User: How does a nanobody grip a site where oily side chains lie among amides, charges and exposed backbone? The target is an antibiotic biosynthesis monooxygenase from Flavobacteriaceae.

Target: MIMEIMVKFELSAQENHIENIKVFFEKILQDTRDFDGCTGAQVSRSEQNPDKIVLIEYWESDTHFQKYLDWRKQTGDFNTLGSMLTTDPDIQIFELITTA

Starting nanobody: QVQLQESGGGLVQAGGSLRLSCAASGSISSLDGTGWYRQAPGKQRELLASIFNNGDTLYADSVKDRFTISRDNAKNTVYLQINSLKPEDTAVYYCNSFTEKPSYTFKRYWGQGTQVTVSS

The two are predicted to dock like this:
Amino acid sequence: MIMEIMVKFELSAQENHIENIKVFFEKILQDTRDFDGCTGAQVSRSEQNPDKIVLIEYWESDTHFQKYLDWRKQTGDFNTLGSMLTTDPDIQIFELITTA
Amino acid sequence: QVQLQESGGGLVQAGGSLRLSCAASGSISSLDGTGWYRQAPGKQRELLASIFNNGDTLYADSVKDRFTISRDNAKNTVYLQINSLKPEDTAVYYCNSFTEKPSYTFKRYWGQGTQVTVSS
Repeated sequence: MIMEIMVKFELSAQENHIENIKVFFEKILQDTRDFDGCTGAQVSRSEQNPDKIVLIEYWESDTHFQKYLDWRKQTGDFNTLGSMLTTDPDIQIFELITTA
Repeated sequence: QVQLQESGGGLVQAGGSLRLSCAASGSISSLDGTGWYRQAPGKQRELLASIFNNGDTLYADSVKDRFTISRDNAKNTVYLQINSLKPEDTAVYYCNSFTEKPSYTFKRYWGQGTQVTVSS
């Protein structure tokens, strides 16, 4: 059985690039939502720690997510994001729990 | 392994210009991108501009009207043209190159820095 997943990216942004990160996600996030197997994507900024940004993505399977990541690496967008961070992204994958 | 060396800093009058150079010991076209940073005394290092392998560029809002990043792959060098300099631009300027590694991490290479001092 192929299980749906949620992927959480925790991002620590360089302070002088918060607006660049916002513009970046405005430009690319629709491509994420349109990618085969994506069922949602949202990016949010922590109110208490304004350098912290959380991206939540929903995928039909881990396989769909891994194909998407390979594509993002080839476009260079993942490298562009990485250049605006103080540390590497923290990426966690969760299996969606289905309730009746 | 990549080693980076900055040059082109110095003392300049306000309103002047400098071109900073970042020479690489390996091919810069094999890296995913190169950025210029600066650090003034008592301040955090800040990213000013980046140039990526595909040729795209990115600038901090504070400098986008005055600074231009460019690359010459034949010379293995990335440049930062810094125009209309102000005393608040006084800092050590660093170049940094990076490449993505497996597990979604980045290998980063730093130069030693070059001093830019802008007199009023």

Advisor: It has to cover nonpolar surface while finding partners for any polar groups it shields from water. With each chain numbered sequentially, not by an antibody scheme, the site centres on the target's helical stretch from F78 to M84 and neighbouring loops. All structures and binding effects here, however plausible, are computed rather than measured.

User: Is the nanobody's E100Q variant a stronger or weaker binder than the start?

Advisor: Stronger, by prediction, so it becomes the baseline. In CDR3, E100 forms a salt bridge with target K73 and rests against K73 and F78. Glutamine keeps that packing without the charge, suggesting the salt bridge does not repay the cost of partly burying a carboxylate. Binder F52 also gains contact with target N79.

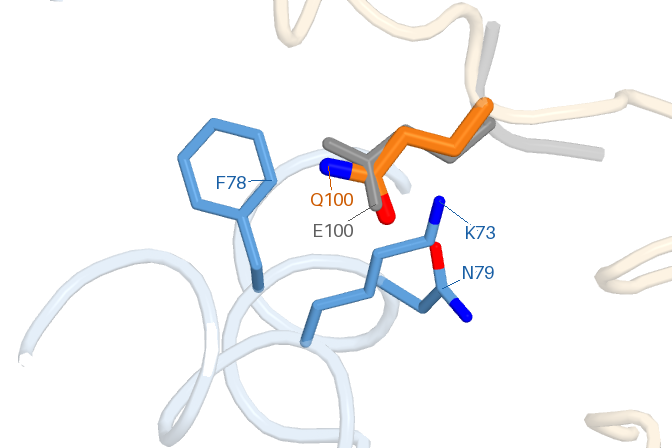
E100Q beside target K73, F78 and N79, with the old side chain gray, the new one orange and target residues blue. The close-ups each come from a single predicted structure, whose polar contacts are dashed; the text counts only contacts that most of the models share.

User: Do D32E, F52I, Y104K and F106M together leave affinity intact?

Advisor: No, predicted affinity drops sharply, and no reliable bound arrangement emerges. In the baseline, binder D32 and F52 meet target N79, while binder Y104 and F106 cover target F78. Removing three aromatic rings and putting a charge by nonpolar surface could explain it, but no single change can be blamed.

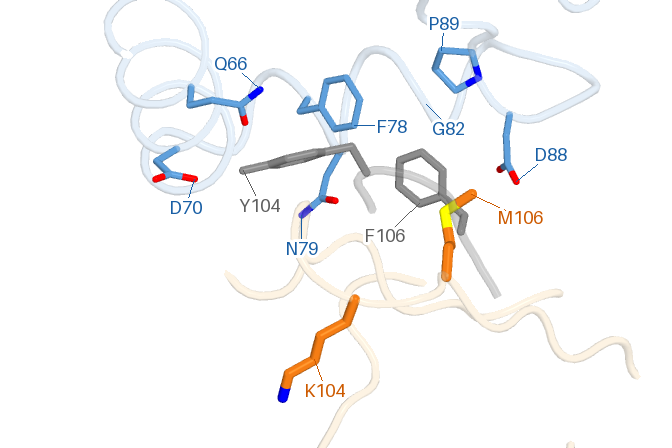
F106M and Y104K overlaid on the baseline's pose, near target F78, N79 and D88.

User: Does L58I make the nanobody less effective at binding?

Advisor: Yes, far less effective in the prediction. L58 in CDR2 lies against target M84, and with isoleucine the nanobody has no dependable placement. The two residues are equal in size, so branching nearer the backbone may spoil the fit.

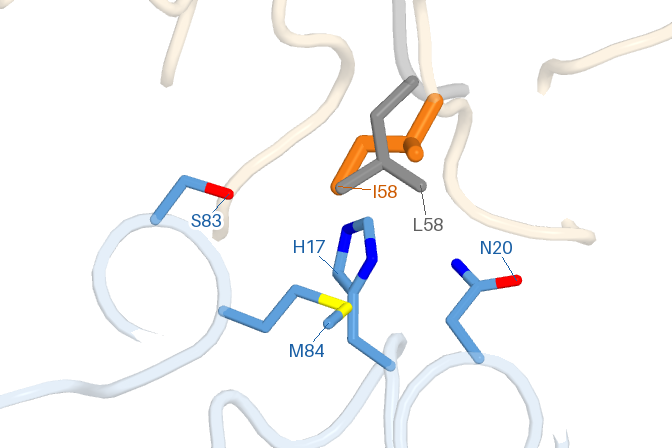
L58I near target H17, N20 and M84.

User: Is complex formation favoured or disfavoured by F106W?

Advisor: It is predicted to be favoured, and the change joins E100Q in the baseline. This CDR3 residue retains its packing against target F78 and G82 and its backbone hydrogen bond to D88. Tryptophan also reaches target P89 and hydrogen-bonds to N79, so its larger ring with an NH donor seems to suit this mixed surface.

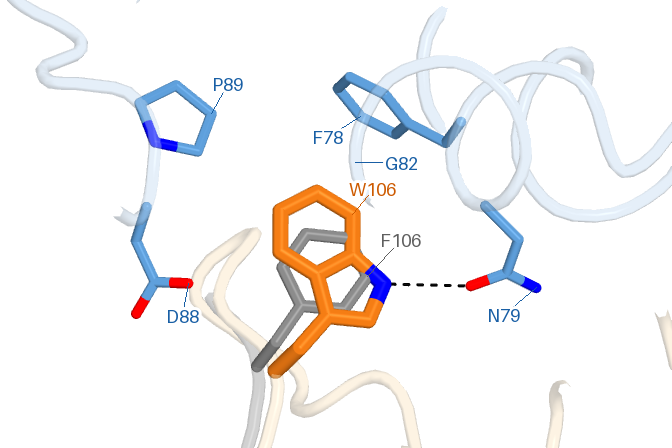
F106W among target F78, N79, G82, D88 and P89.

User: Is a variant with F52L, P102G, Y104F and T105S stronger or weaker than the baseline?

Advisor: Much stronger, as computed, and all four changes carry forward. Binder F104 gives up tyrosine's hydrogen bond to target Q66, but adds F9 and P89 to its contacts with L69, F78 and I91, a nonpolar pocket that plausibly prefers a ring without a hydroxyl. Binder S103 gains a hydrogen bond to the backbone of target L69.

Meanwhile, L52 loses target S83, S105 only grazes target D88, and position 102 still just brushes target K73. In the framework, hydrogen bonds to target N16 give way to one with H17. The credit belongs to the changes as a set.

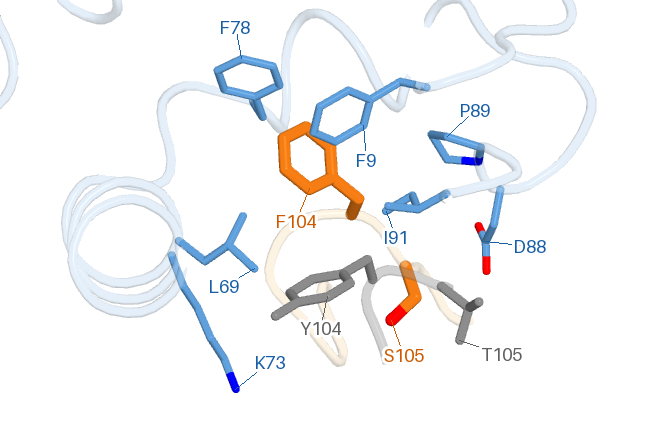
Y104F and T105S near target F9, L69, F78, D88, P89 and I91.

User: Does affinity hold with D32Y, F98R, S103Y and R108M?

Advisor: No, it is expected to fall steeply, with no trustworthy model of the complex. Baseline D32 and F98 touch target N79, while S103 and R108 hydrogen-bond to the target backbone at L69 and G82, respectively. All these contacts are put at risk, and the effects cannot be separated.

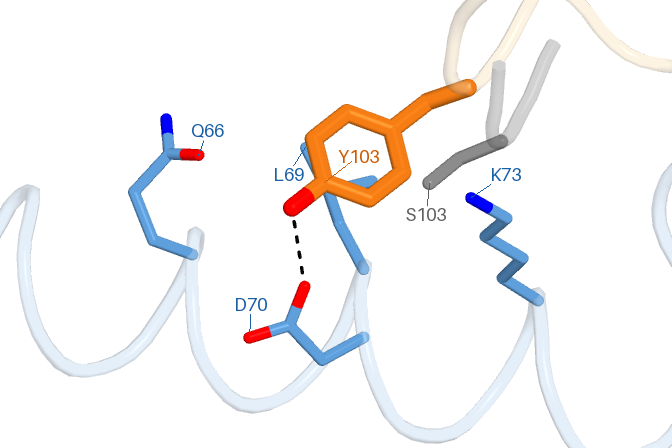
S103Y near target Q66, L69, D70 and K73.

User: Do S50R, L58I, Y59F and F98Y make binding less effective?

Advisor: Yes, predicted binding is far poorer, and its geometry is uncertain. Baseline S50 skims target S83, F98 contacts target N79 and S83, and Y59 bonds through its backbone to target N20. L58I, beside target M84, is already damaging alone and may suffice to explain this.

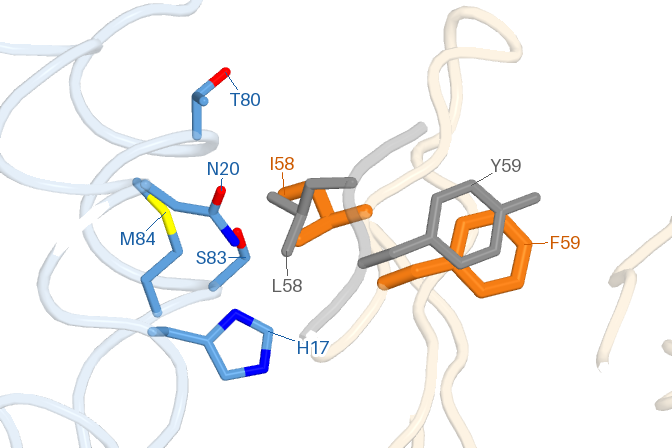
L58I and Y59F near target H17, N20 and M84.

User: Does G33V favour or disfavour the complex?

Advisor: It strongly disfavours the modelled complex. G33 in CDR1 has no lasting target contact. Valine reaches target N79, but binder L52 loses that residue and binder S103 loses its hydrogen bond. Despite some new contacts elsewhere, the added bulk may crowd neighbours or strain the loop.

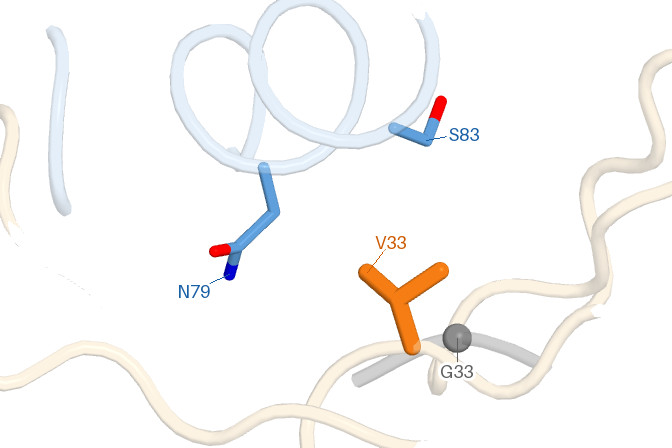
G33V near target N79 and S83.

User: Is the F98M variant a stronger or weaker binder?

Advisor: Weaker, the prediction says. Methionine keeps this CDR3 position's contacts with target N79 and S83 and adds G82, but binder S103 moves from target L69 to F78. A rigid ring may support the loop better than a flexible chain.

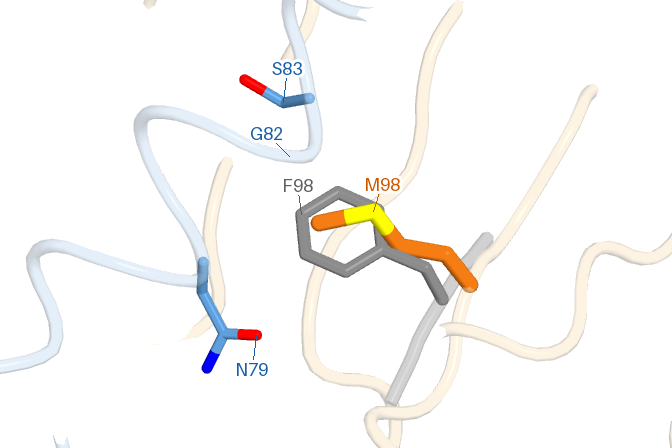
F98M beside target N79, G82 and S83.

User: Does K107D leave affinity intact?

Advisor: No, computed affinity drops. Neither residue at this CDR3 position steadily touches the target, so direct contacts don't explain it. Binder S103 loses its hydrogen bond to target L69, hinting at an indirect effect of the charge reversal.

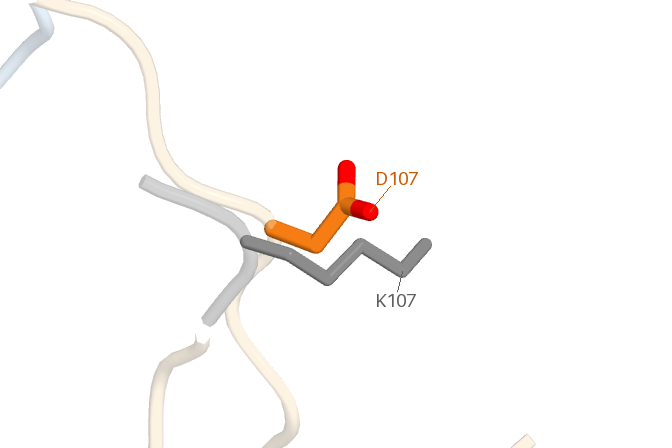
K107D, with no target residue close enough to draw.

User: Do Q100E, K101Q, S105T and W106F render the nanobody less effective?

Advisor: Yes, it is expected to bind much less effectively. E100 regains the salt bridge to target K73, and T105 the packing against target D88. However, position 101 loses its backbone hydrogen bond to target K73, and position 106 loses target F78 and N79. Undoing two individually helpful changes probably contributes.

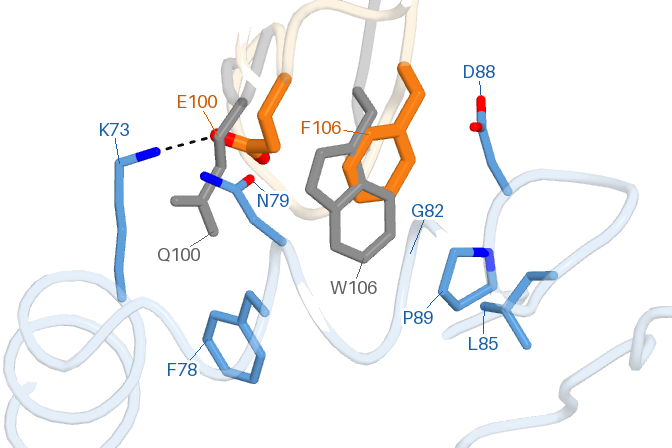
W106F and Q100E near target K73, F78, N79 and G82.

User: Is association favoured or disfavoured by D56L?

Advisor: Disfavoured, as modelled. D56 in CDR2 has no stable partner on the target, whereas leucine touches target T80. Yet binder L52 lets go of target N79, and binder S103 of target L69, so the new contact may come at the expense of better ones.

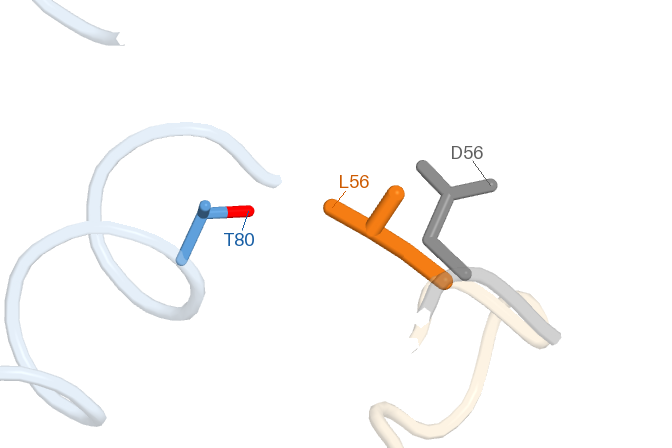
D56L beside target T80.

User: Does S103P give a stronger or weaker binder?

Advisor: A weaker one is predicted. Serine touches target L69 and hydrogen-bonds to its backbone, while proline leans on target F78 instead. Proline cannot donate a hydrogen bond and also constrains the loop, and either could matter.

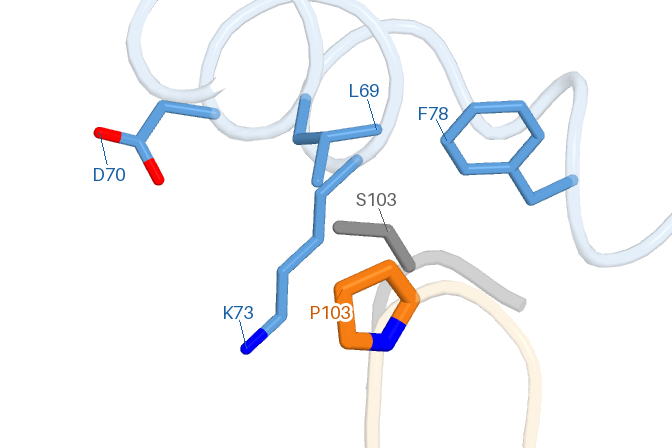
S103P near target L69, K73 and F78.

User: Is affinity preserved with G102L?

Advisor: No, modelled affinity falls a long way. Glycine only brushes target K73, and leucine finds no regular contact, so the interface offers little explanation. The CDR3 turn may need a shape open to glycine, and perhaps the original proline, but awkward for leucine.

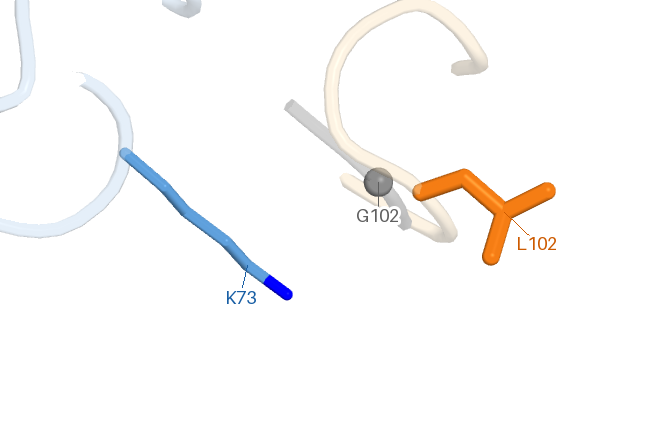
G102L near target K73.

User: Does R108L make binding less effective?

Advisor: Yes, far less by prediction, and no convincing complex forms in the model. R108 in CDR3 hydrogen-bonds to the backbone of target G82. Leucine is shorter and has no side-chain donor, which suggests this bond is an important anchor.

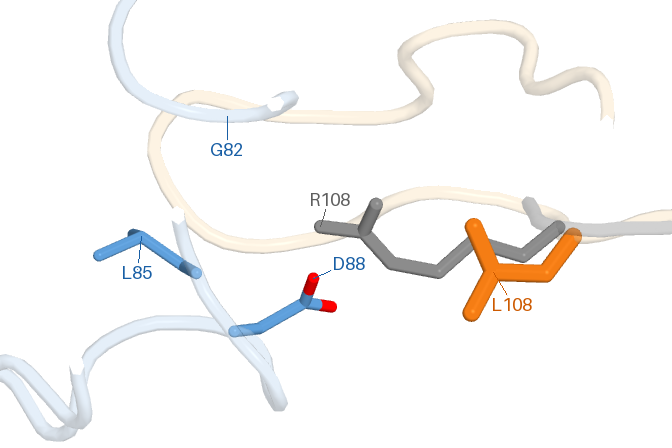
R108L overlaid on the baseline's pose, near target G82, L85 and D88.

User: Is complex formation favoured or disfavoured by L52M?

Advisor: Neither, as predicted binding is about the same, and the baseline keeps leucine. Both side chains rest on target N79 and T80, so this CDR2 position appears to accept either nonpolar shape.

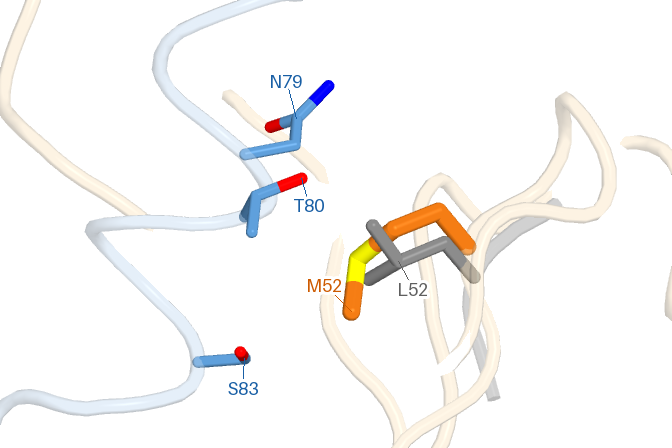
L52M near target N79, T80 and S83.

User: Is a variant with F98D, Q100L, S105Y and R108F stronger or weaker?

Advisor: Far weaker in the computation, with no credible docked arrangement. Baseline F98 and Q100 lie against target N79, S105 grazes target D88, and R108 bonds to target G82. Losing the F98 ring and the R108 donor echoes earlier unfavourable single changes, though this variant isolates neither.

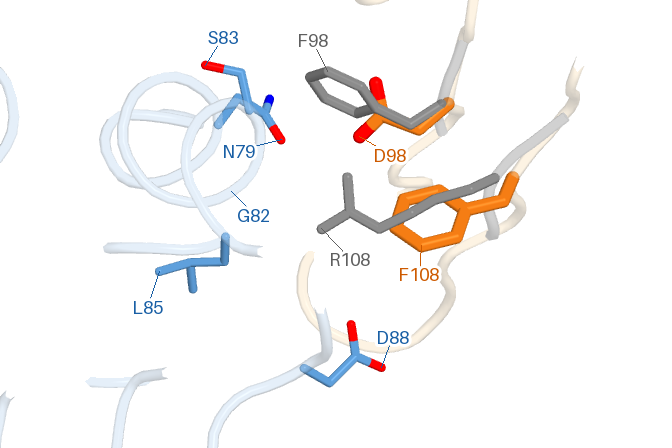
R108F and F98D overlaid on the baseline's pose, near target N79, G82 and S83.

User: Which design is best overall?

Advisor: The one carrying F52L, E100Q, P102G, Y104F, T105S and F106W. It is predicted to bind far better than the start, with a confidently modelled interface.

Final nanobody: QVQLQESGGGLVQAGGSLRLSCAASGSISSLDGTGWYRQAPGKQRELLASILNNGDTLYADSVKDRFTISRDNAKNTVYLQINSLKPEDTAVYYCNSFTQKGSFSWKRYWGQGTQVTVSS

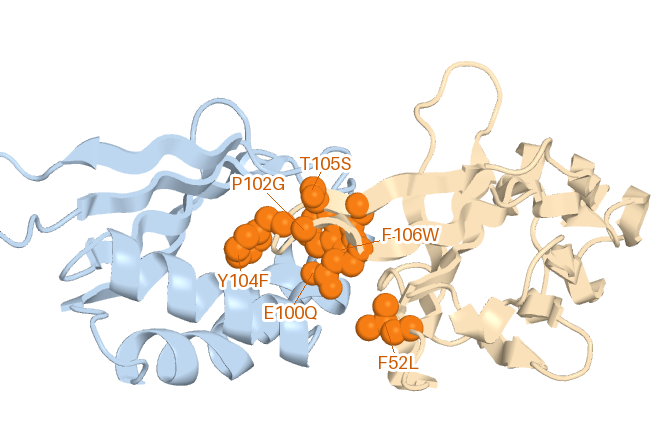
The final complex, with the target pale blue, the binder pale orange and side chains that differ from the start as orange spheres.

User: What does this target want from a binder?

Advisor: The predictions favour a CDR3 that sets aromatic rings around target F78 and offers hydrogen bonds to the target backbone. Binder F104 occupies the nonpolar pocket, though its benefit is seen only alongside other changes. W106 combines packing with a bond to target N79, and F98 does better than methionine. Binder R108 and S103 supply the donors for target G82 and L69, while neutral glutamine is preferred to glutamate at 100.

Outside CDR3, the predictions favour leucine at binder position 58 against target M84, and accept leucine or methionine at 52. Backbone bonds from binder L47 and Y59 to target H17 and N20 extend the interface.

They argue against valine at binder position 33, isoleucine at 58, proline at 103, aspartate at 107, and leucine at 56, 102 or 108. Extra nonpolar contact seems a poor trade when it disturbs the existing fit.